The target was a helix-turn-helix domain-containing protein from an unclassified Microbacterium.

Target sequence: MPSRVLALVAEQLRAFRNAGGFSQEEMAEKIDCSIPTYRCLEQATPDPTHIPDPKLSTLMRVLHTLDLDEALLDALKGIDSTERPLDGEAG

Starting minibinder sequence: SLSLREQLKKLHASFILKNASGKESTLEEKLNYLESLKEIVKENLPEEKAKEIIKEIDKMMERLKAGMPLSSEDYVKIHQKIRKAAQ

Predicted starting complex, target first:
Amino acid sequence: MPSRVLALVAEQLRAFRNAGGFSQEEMAEKIDCSIPTYRCLEQATPDPTHIPDPKLSTLMRVLHTLDLDEALLDALKGIDSTERPLDGEAG
Amino acid sequence: SLSLREQLKKLHASFILKNASGKESTLEEKLNYLESLKEIVKENLPEEKAKEIIKEIDKMMERLKAGMPLSSEDYVKIHQKIRKAAQ
């Protein structure tokens, strides 16, 4: 899992939460994950001491909440030489 | 609406991932994105709501033309405003 992708997601999570005025608990509810899991995802940086390792299902729910799920699939197709598609098909 | 939400989702996600993923978005690309948002807003929202949102988008475009950057929060904020107005 590239740390840059997780850092982008973290930045978008922070931006989304701040723009909407949500608590971390409310964000965890929107995503359907635990509060500790949410905090870990929100704190990711491009060069972290620890790299988050979320389940694929959690990451997909995060992307759906952020309206980013289709664009991530498109971006992965566009850079296919660097990473394999998650399931190899567009939804 | 389904059409408005789908248009917003595709435009927003494509731009945010490109712009924030380390790829360089040119000034032209950023302005084209904001112009596309204005078109979606004009086509899908009541004139009163559309006018307010368009005015905010125009201010964002002026910041970019002046060489000032927009943050991820700025783009998320306008996206959320459009989504809220569509409900």

Every structure and binding outcome here was computed, and none was measured in an experiment.

We began with K9Y, in the binder's first helix, where Lys9 lay against target Asp67 and formed a salt bridge with Asp69. With this substitution included, the binder was predicted to fall far short of the starting design, which remained the incumbent. No reliable binding pose emerged. Trading a flexible positive side chain for a neutral ring probably suited this acidic patch poorly.

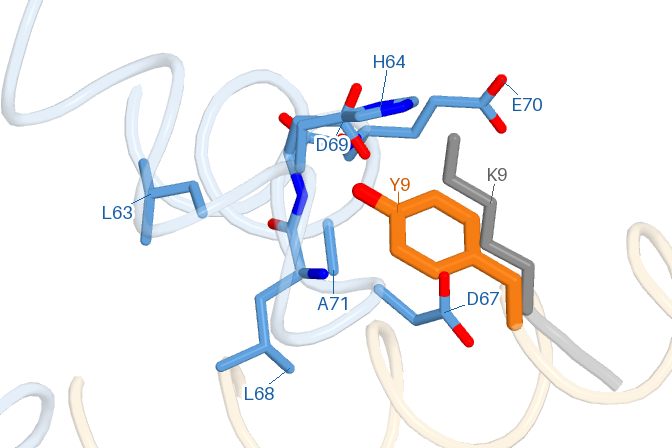
K9Y is laid onto the earlier pose near target Asp67 and Asp69, with the old side chain gray, the new one orange and target residues blue. Dashes in these pictures mark polar contacts in a single prediction; the text goes by what most predictions agree on, which may be fewer bonds.

Next came A13K, one helical turn along, where the binder's small Ala13 touched target Ala71. Once lysine was introduced, the modelled interaction weakened. The binder could not be placed with confidence, perhaps because there was too little room for a long side chain.

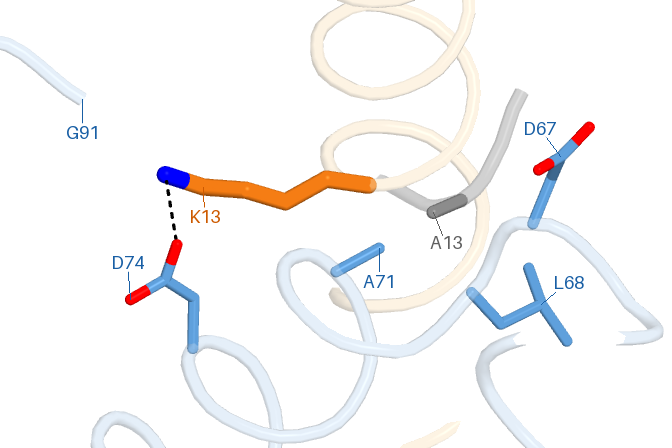
A13K is shown with target Leu68, Ala71 and Asp74.

E6R reversed the charge of binder Glu6, a first-helix residue that only grazed target Glu70. It yielded a design expected to grip about as firmly as the incumbent, and was not kept. Arginine also just grazed Glu70, suggesting that the contact was too marginal for charge to matter.

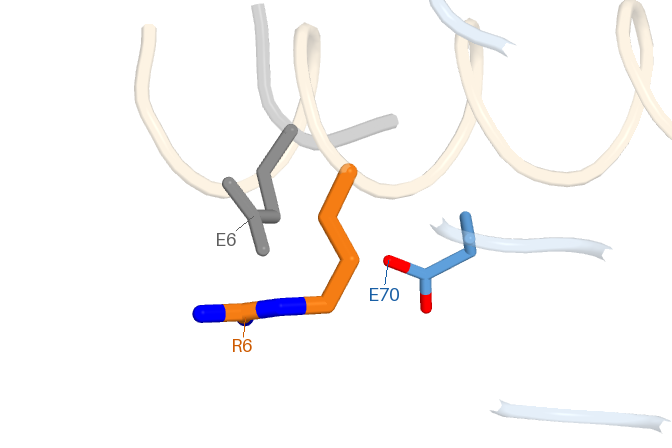
E6R is shown beside target Glu70.

Over in the binder's fourth helix, V76I enlarged Val76, which rested on target Ala15 and Phe16. This substitution was predicted to weaken binding. Without a dependable pose we could only guess why, but the site may have been too snug for an extra carbon.

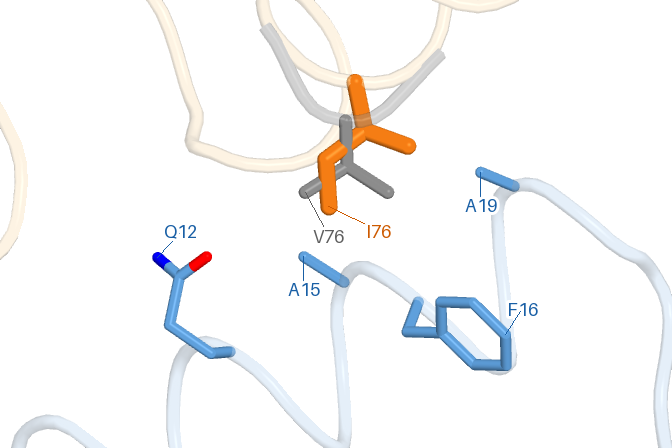
V76I appears with target Ala15 and Phe16.

N19Q lengthened binder Asn19, a first-helix residue with no steady target contact. In the modelled complex, this change enhanced affinity, and the design became the incumbent. Gln19 lay against target Leu8, while binder Glu73 gained contact with target Ala19. The added methylene probably supplied the reach that asparagine lacked.

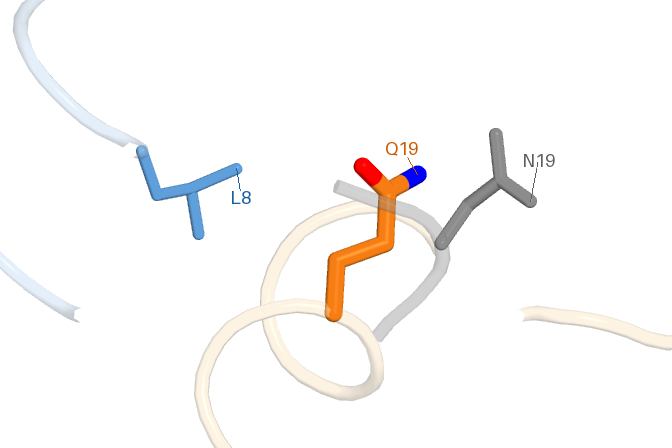
N19Q is shown near target Leu8, with the old binder laid onto the new pose.

Now consider A13T. In the incumbent, binder Ala13 only brushed target Leu68 and Ala71. Predicted affinity rose sharply, and this substitution was carried forward alongside N19Q. Thr13 hydrogen-bonded to the backbone of target Asp69 and nestled against Asp69 and Leu72. Binder His12 gained a hydrogen bond to target Gln12, and binder Leu17 met target Leu72. Meanwhile, binder Lys9 lost its salt bridges to target Asp67 and Asp69, and binder Ser21 its backbone hydrogen bond to target Arg4. The fit around threonine, a compact residue with both a hydroxyl and a methyl, apparently outweighed those losses.

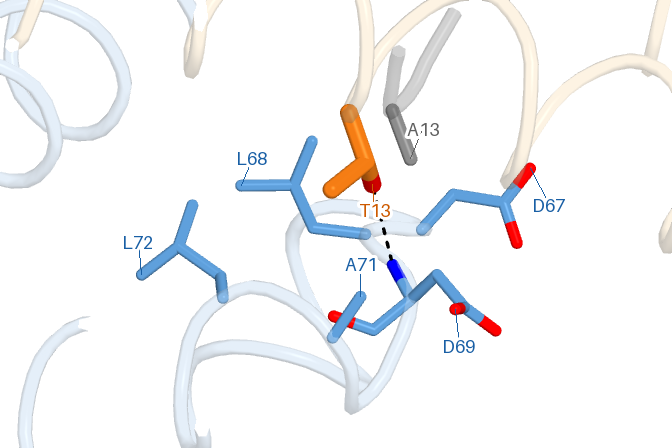
A13T appears with target Leu68, Asp69, Ala71 and Leu72.

T13H then put a ring in place of that threonine, with its hold on target Asp69 and Leu72. With histidine present, the binder was expected to underperform the incumbent by a wide margin. His13 instead touched target Ala71 and hydrogen-bonded to Asp74. Despite gains elsewhere, binder His12 lost target Gln12 and Leu68, and binder Leu17 lost target Leu72. The larger residue seemed to have shifted how the helix sat.

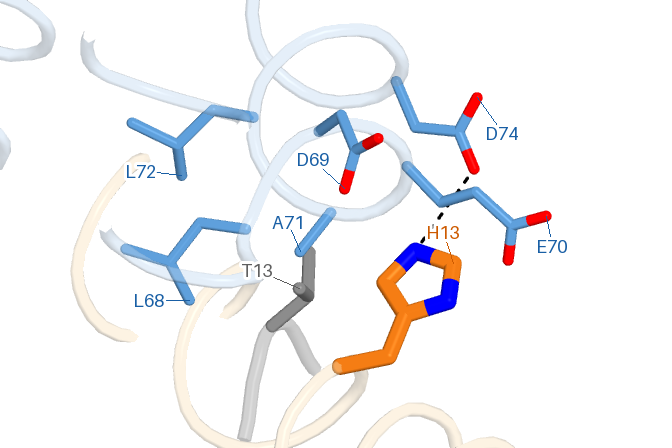
T13H is shown among target Asp69, Ala71, Leu72 and Asp74.

Q19L exchanged binder Gln19, which leaned on target Leu8, for a branched hydrophobic residue. Once it was introduced, the computed interaction weakened greatly. Leu19 found no steady partner, and binder Ile16 moved from target Leu68 to Leu72. Like asparagine, leucine may simply have been too short.

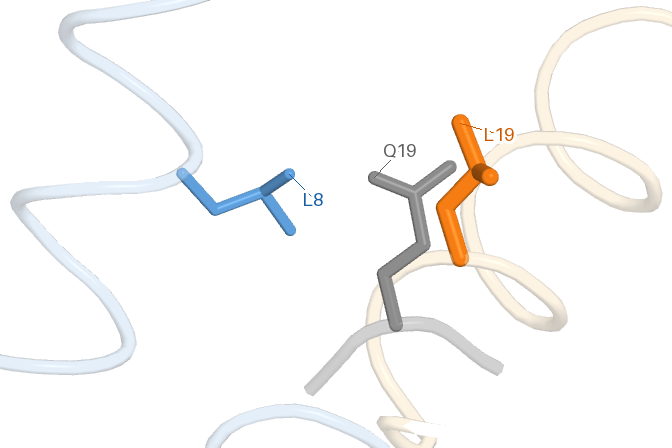
Q19L is shown with target Leu8.

Q19M offered target Leu8 a long, unbranched, nonpolar neighbor in place of the same glutamine. The resulting binder was predicted to grip less firmly than the incumbent. Met19 did reach Leu8, although binder His79 lost its packing against target Asp67. Reach alone thus seemed insufficient, and glutamine's amide may have helped in a way the contacts did not reveal.

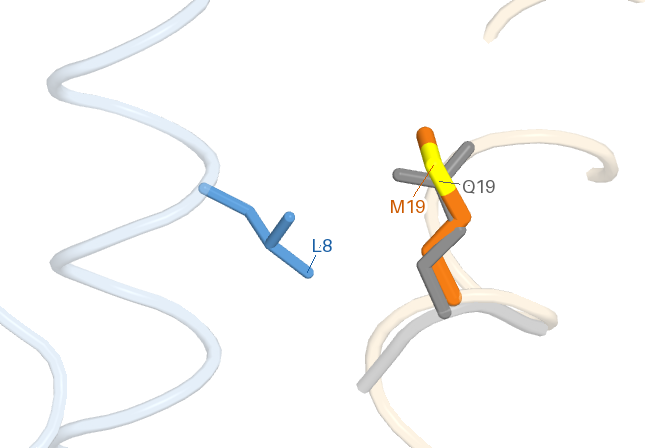
Q19M appears beside target Leu8.

S72G removed the side chain of binder Ser72, in the fourth helix, which touched and hydrogen-bonded to target Glu11. The calculations predicted much weaker binding. They gave no trustworthy pose, but glycine lacks the hydroxyl for that bond and may also have loosened the helix.

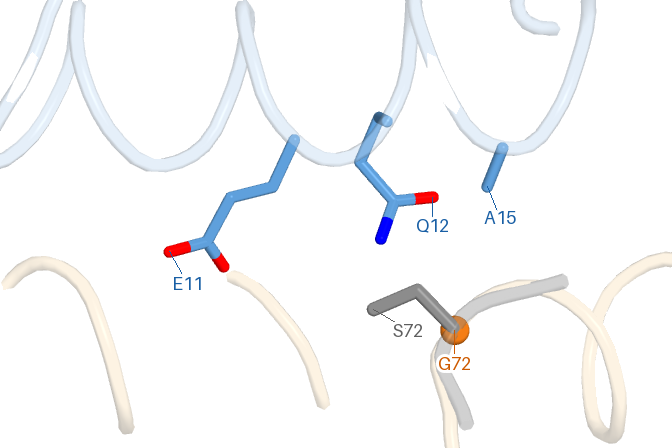
S72G is shown with target Glu11, Gln12 and Ala15.

H12E replaced binder His12, which hydrogen-bonded to target Gln12 and rested on Leu68. For the modelled complex, this was a strongly affinity-reducing change. The binder's placement became uncertain. Glutamate probably sacrificed the ring's packing while bringing negative charge toward target Asp67.

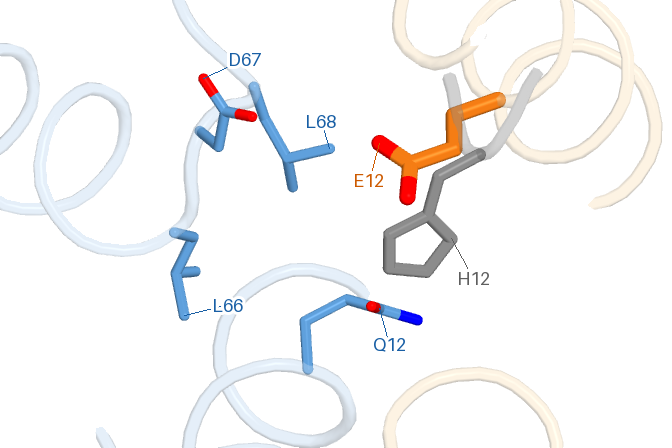
H12E appears with target Gln12, Asp67 and Leu68.

Consider E73D, which shortened a fourth-helix binder residue lying against target Asn18 and Ala19. Relative to the incumbent, predicted affinity was lowered. Asp73 contacted target Ala15 instead. Since the charge was unchanged, the likely cause was aspartate's shorter reach or its poorer fit in helices.

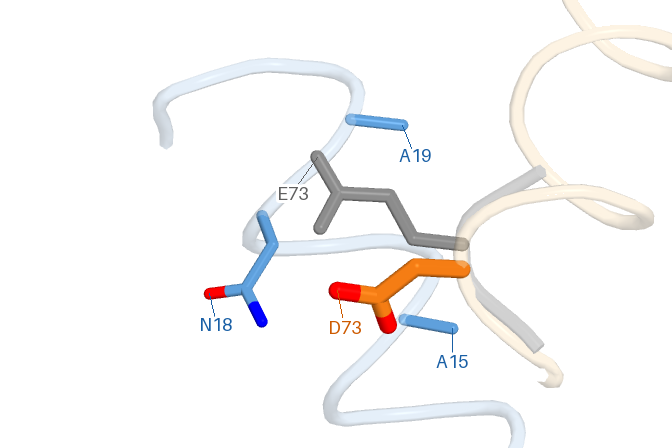
E73D is shown near target Ala15, Asn18 and Ala19.

K9Y then came up again, now in a binder whose Lys9 touched target Asp67 without a salt bridge. With tyrosine included, the design was predicted to trail the incumbent badly. Again no convincing pose emerged, which suggested that bulk or overall charge mattered beyond any single salt bridge.

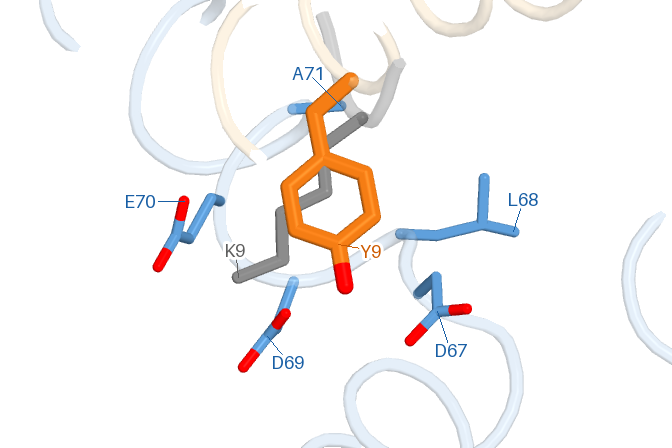
K9Y is shown with target Asp67, Leu68 and Asp69.

G22F added an aromatic ring in a binder loop, where Gly22 scarcely reached target Arg4. Once it was in place, the predicted interaction weakened. Phe22 did settle against Arg4, so the contacts left the loss unexplained. Perhaps the loop needed glycine's backbone freedom.

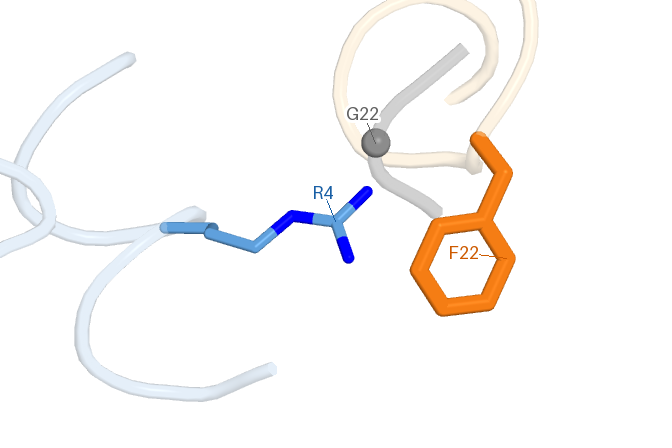
G22F appears beside target Arg4.

T13E placed an acid where binder Thr13 bonded to the backbone of target Asp69 and touched Leu72. This yielded a binder expected to grip far less firmly than the incumbent. Glu13 found backbone hydrogen bonds to target Glu70 and Ala71, but its charge sat close to the acidic Asp69 and Glu70. Among other rearrangements, binder Val76 lost target Phe16, and binder His79 lost target Asp67. Repulsion probably compounded the size problem suggested by lysine and histidine.

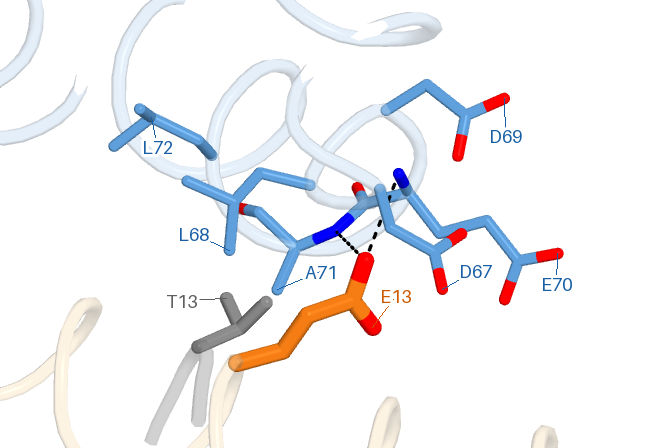
T13E is shown among target Asp69, Glu70 and Ala71.

K77R kept the positive charge of binder Lys77, which lay on target Ala19 from the fourth helix. Binding was predicted to stay about the same, so the incumbent stood. Arg77 only skimmed Ala19, suggesting that this contact contributed little.

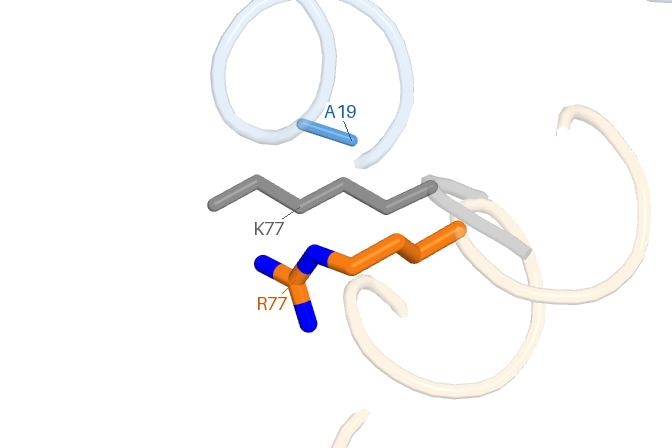
K77R appears with target Ala19.

L37Y changed Leu37, in the binder's second helix, which had no steady contact with the target. In the computed complex, it enhanced affinity, and it was kept. Tyr37 had no steady target contact either. However, binder Arg5 gained a hydrogen bond to the backbone of target His64, and binder His12 bonded to the backbones of target Leu66 and Asp67. Packing was lost between binder Thr13 and target Leu72, and between binder Arg83 and target Asp67. The benefit was presumably indirect, perhaps through the arrangement of the binder's helices.

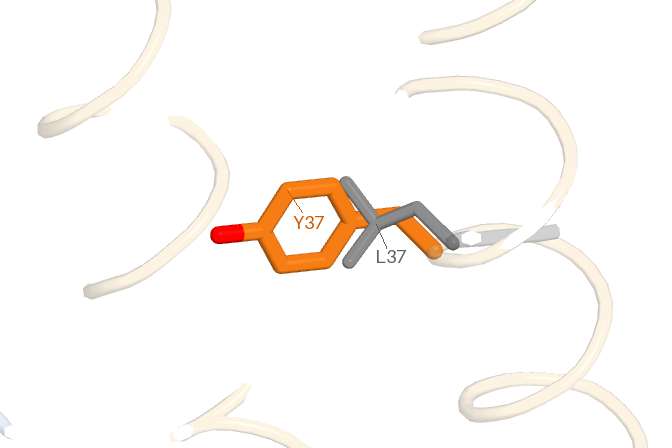
L37Y is shown with no target residue close enough to draw.

That left N19Q/A13T/L37Y as the best design overall, with a confidently modelled interface and predicted binding far better than at the start.

Final sequence: SLSLREQLKKLHTSFILKQASGKESTLEEKLNYLESYKEIVKENLPEEKAKEIIKEIDKMMERLKAGMPLSSEDYVKIHQKIRKAAQ

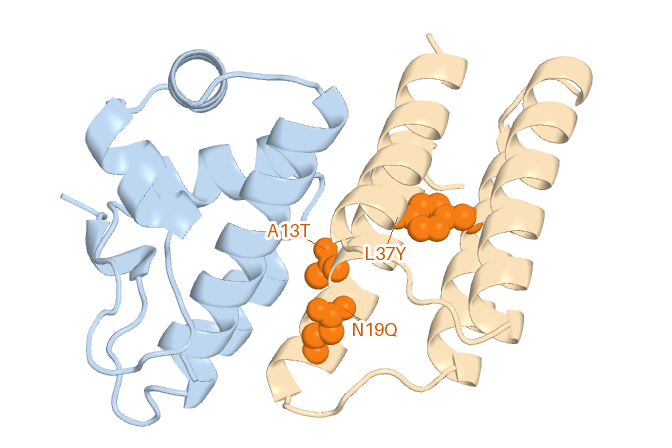
The final complex has the target in pale blue, the binder in pale orange and the side chains changed from the start as orange spheres.

So what did this target want from a binder? The predictions favored an interface carried by the first and fourth helices. On the first, they preferred a compact threonine at position 13, bonded to the backbone of target Asp69, and a long, polar glutamine at 19, reaching target Leu8. Binder His12 combined hydrogen bonds with ring packing, and Lys9 suited the acidic loop around target Asp67. Binder Ile16 and Leu17 supplied hydrophobic contacts, while Arg5, together with His79 and Arg83 on the fourth helix, engaged target Asp67, though none of those five was varied.

Elsewhere on the binder's fourth helix, the predictions favored serine's hydroxyl at 72, glutamate's length at 73 and valine's modest size at 76. Away from the interface, they preferred tyrosine to leucine at 37, and they were indifferent to arginine at the marginal positions 6 and 77. They argued against large or charged residues at 13, tyrosine at 9, an acid at 12, leucine or methionine at 19, and phenylalanine in place of the loop glycine at 22.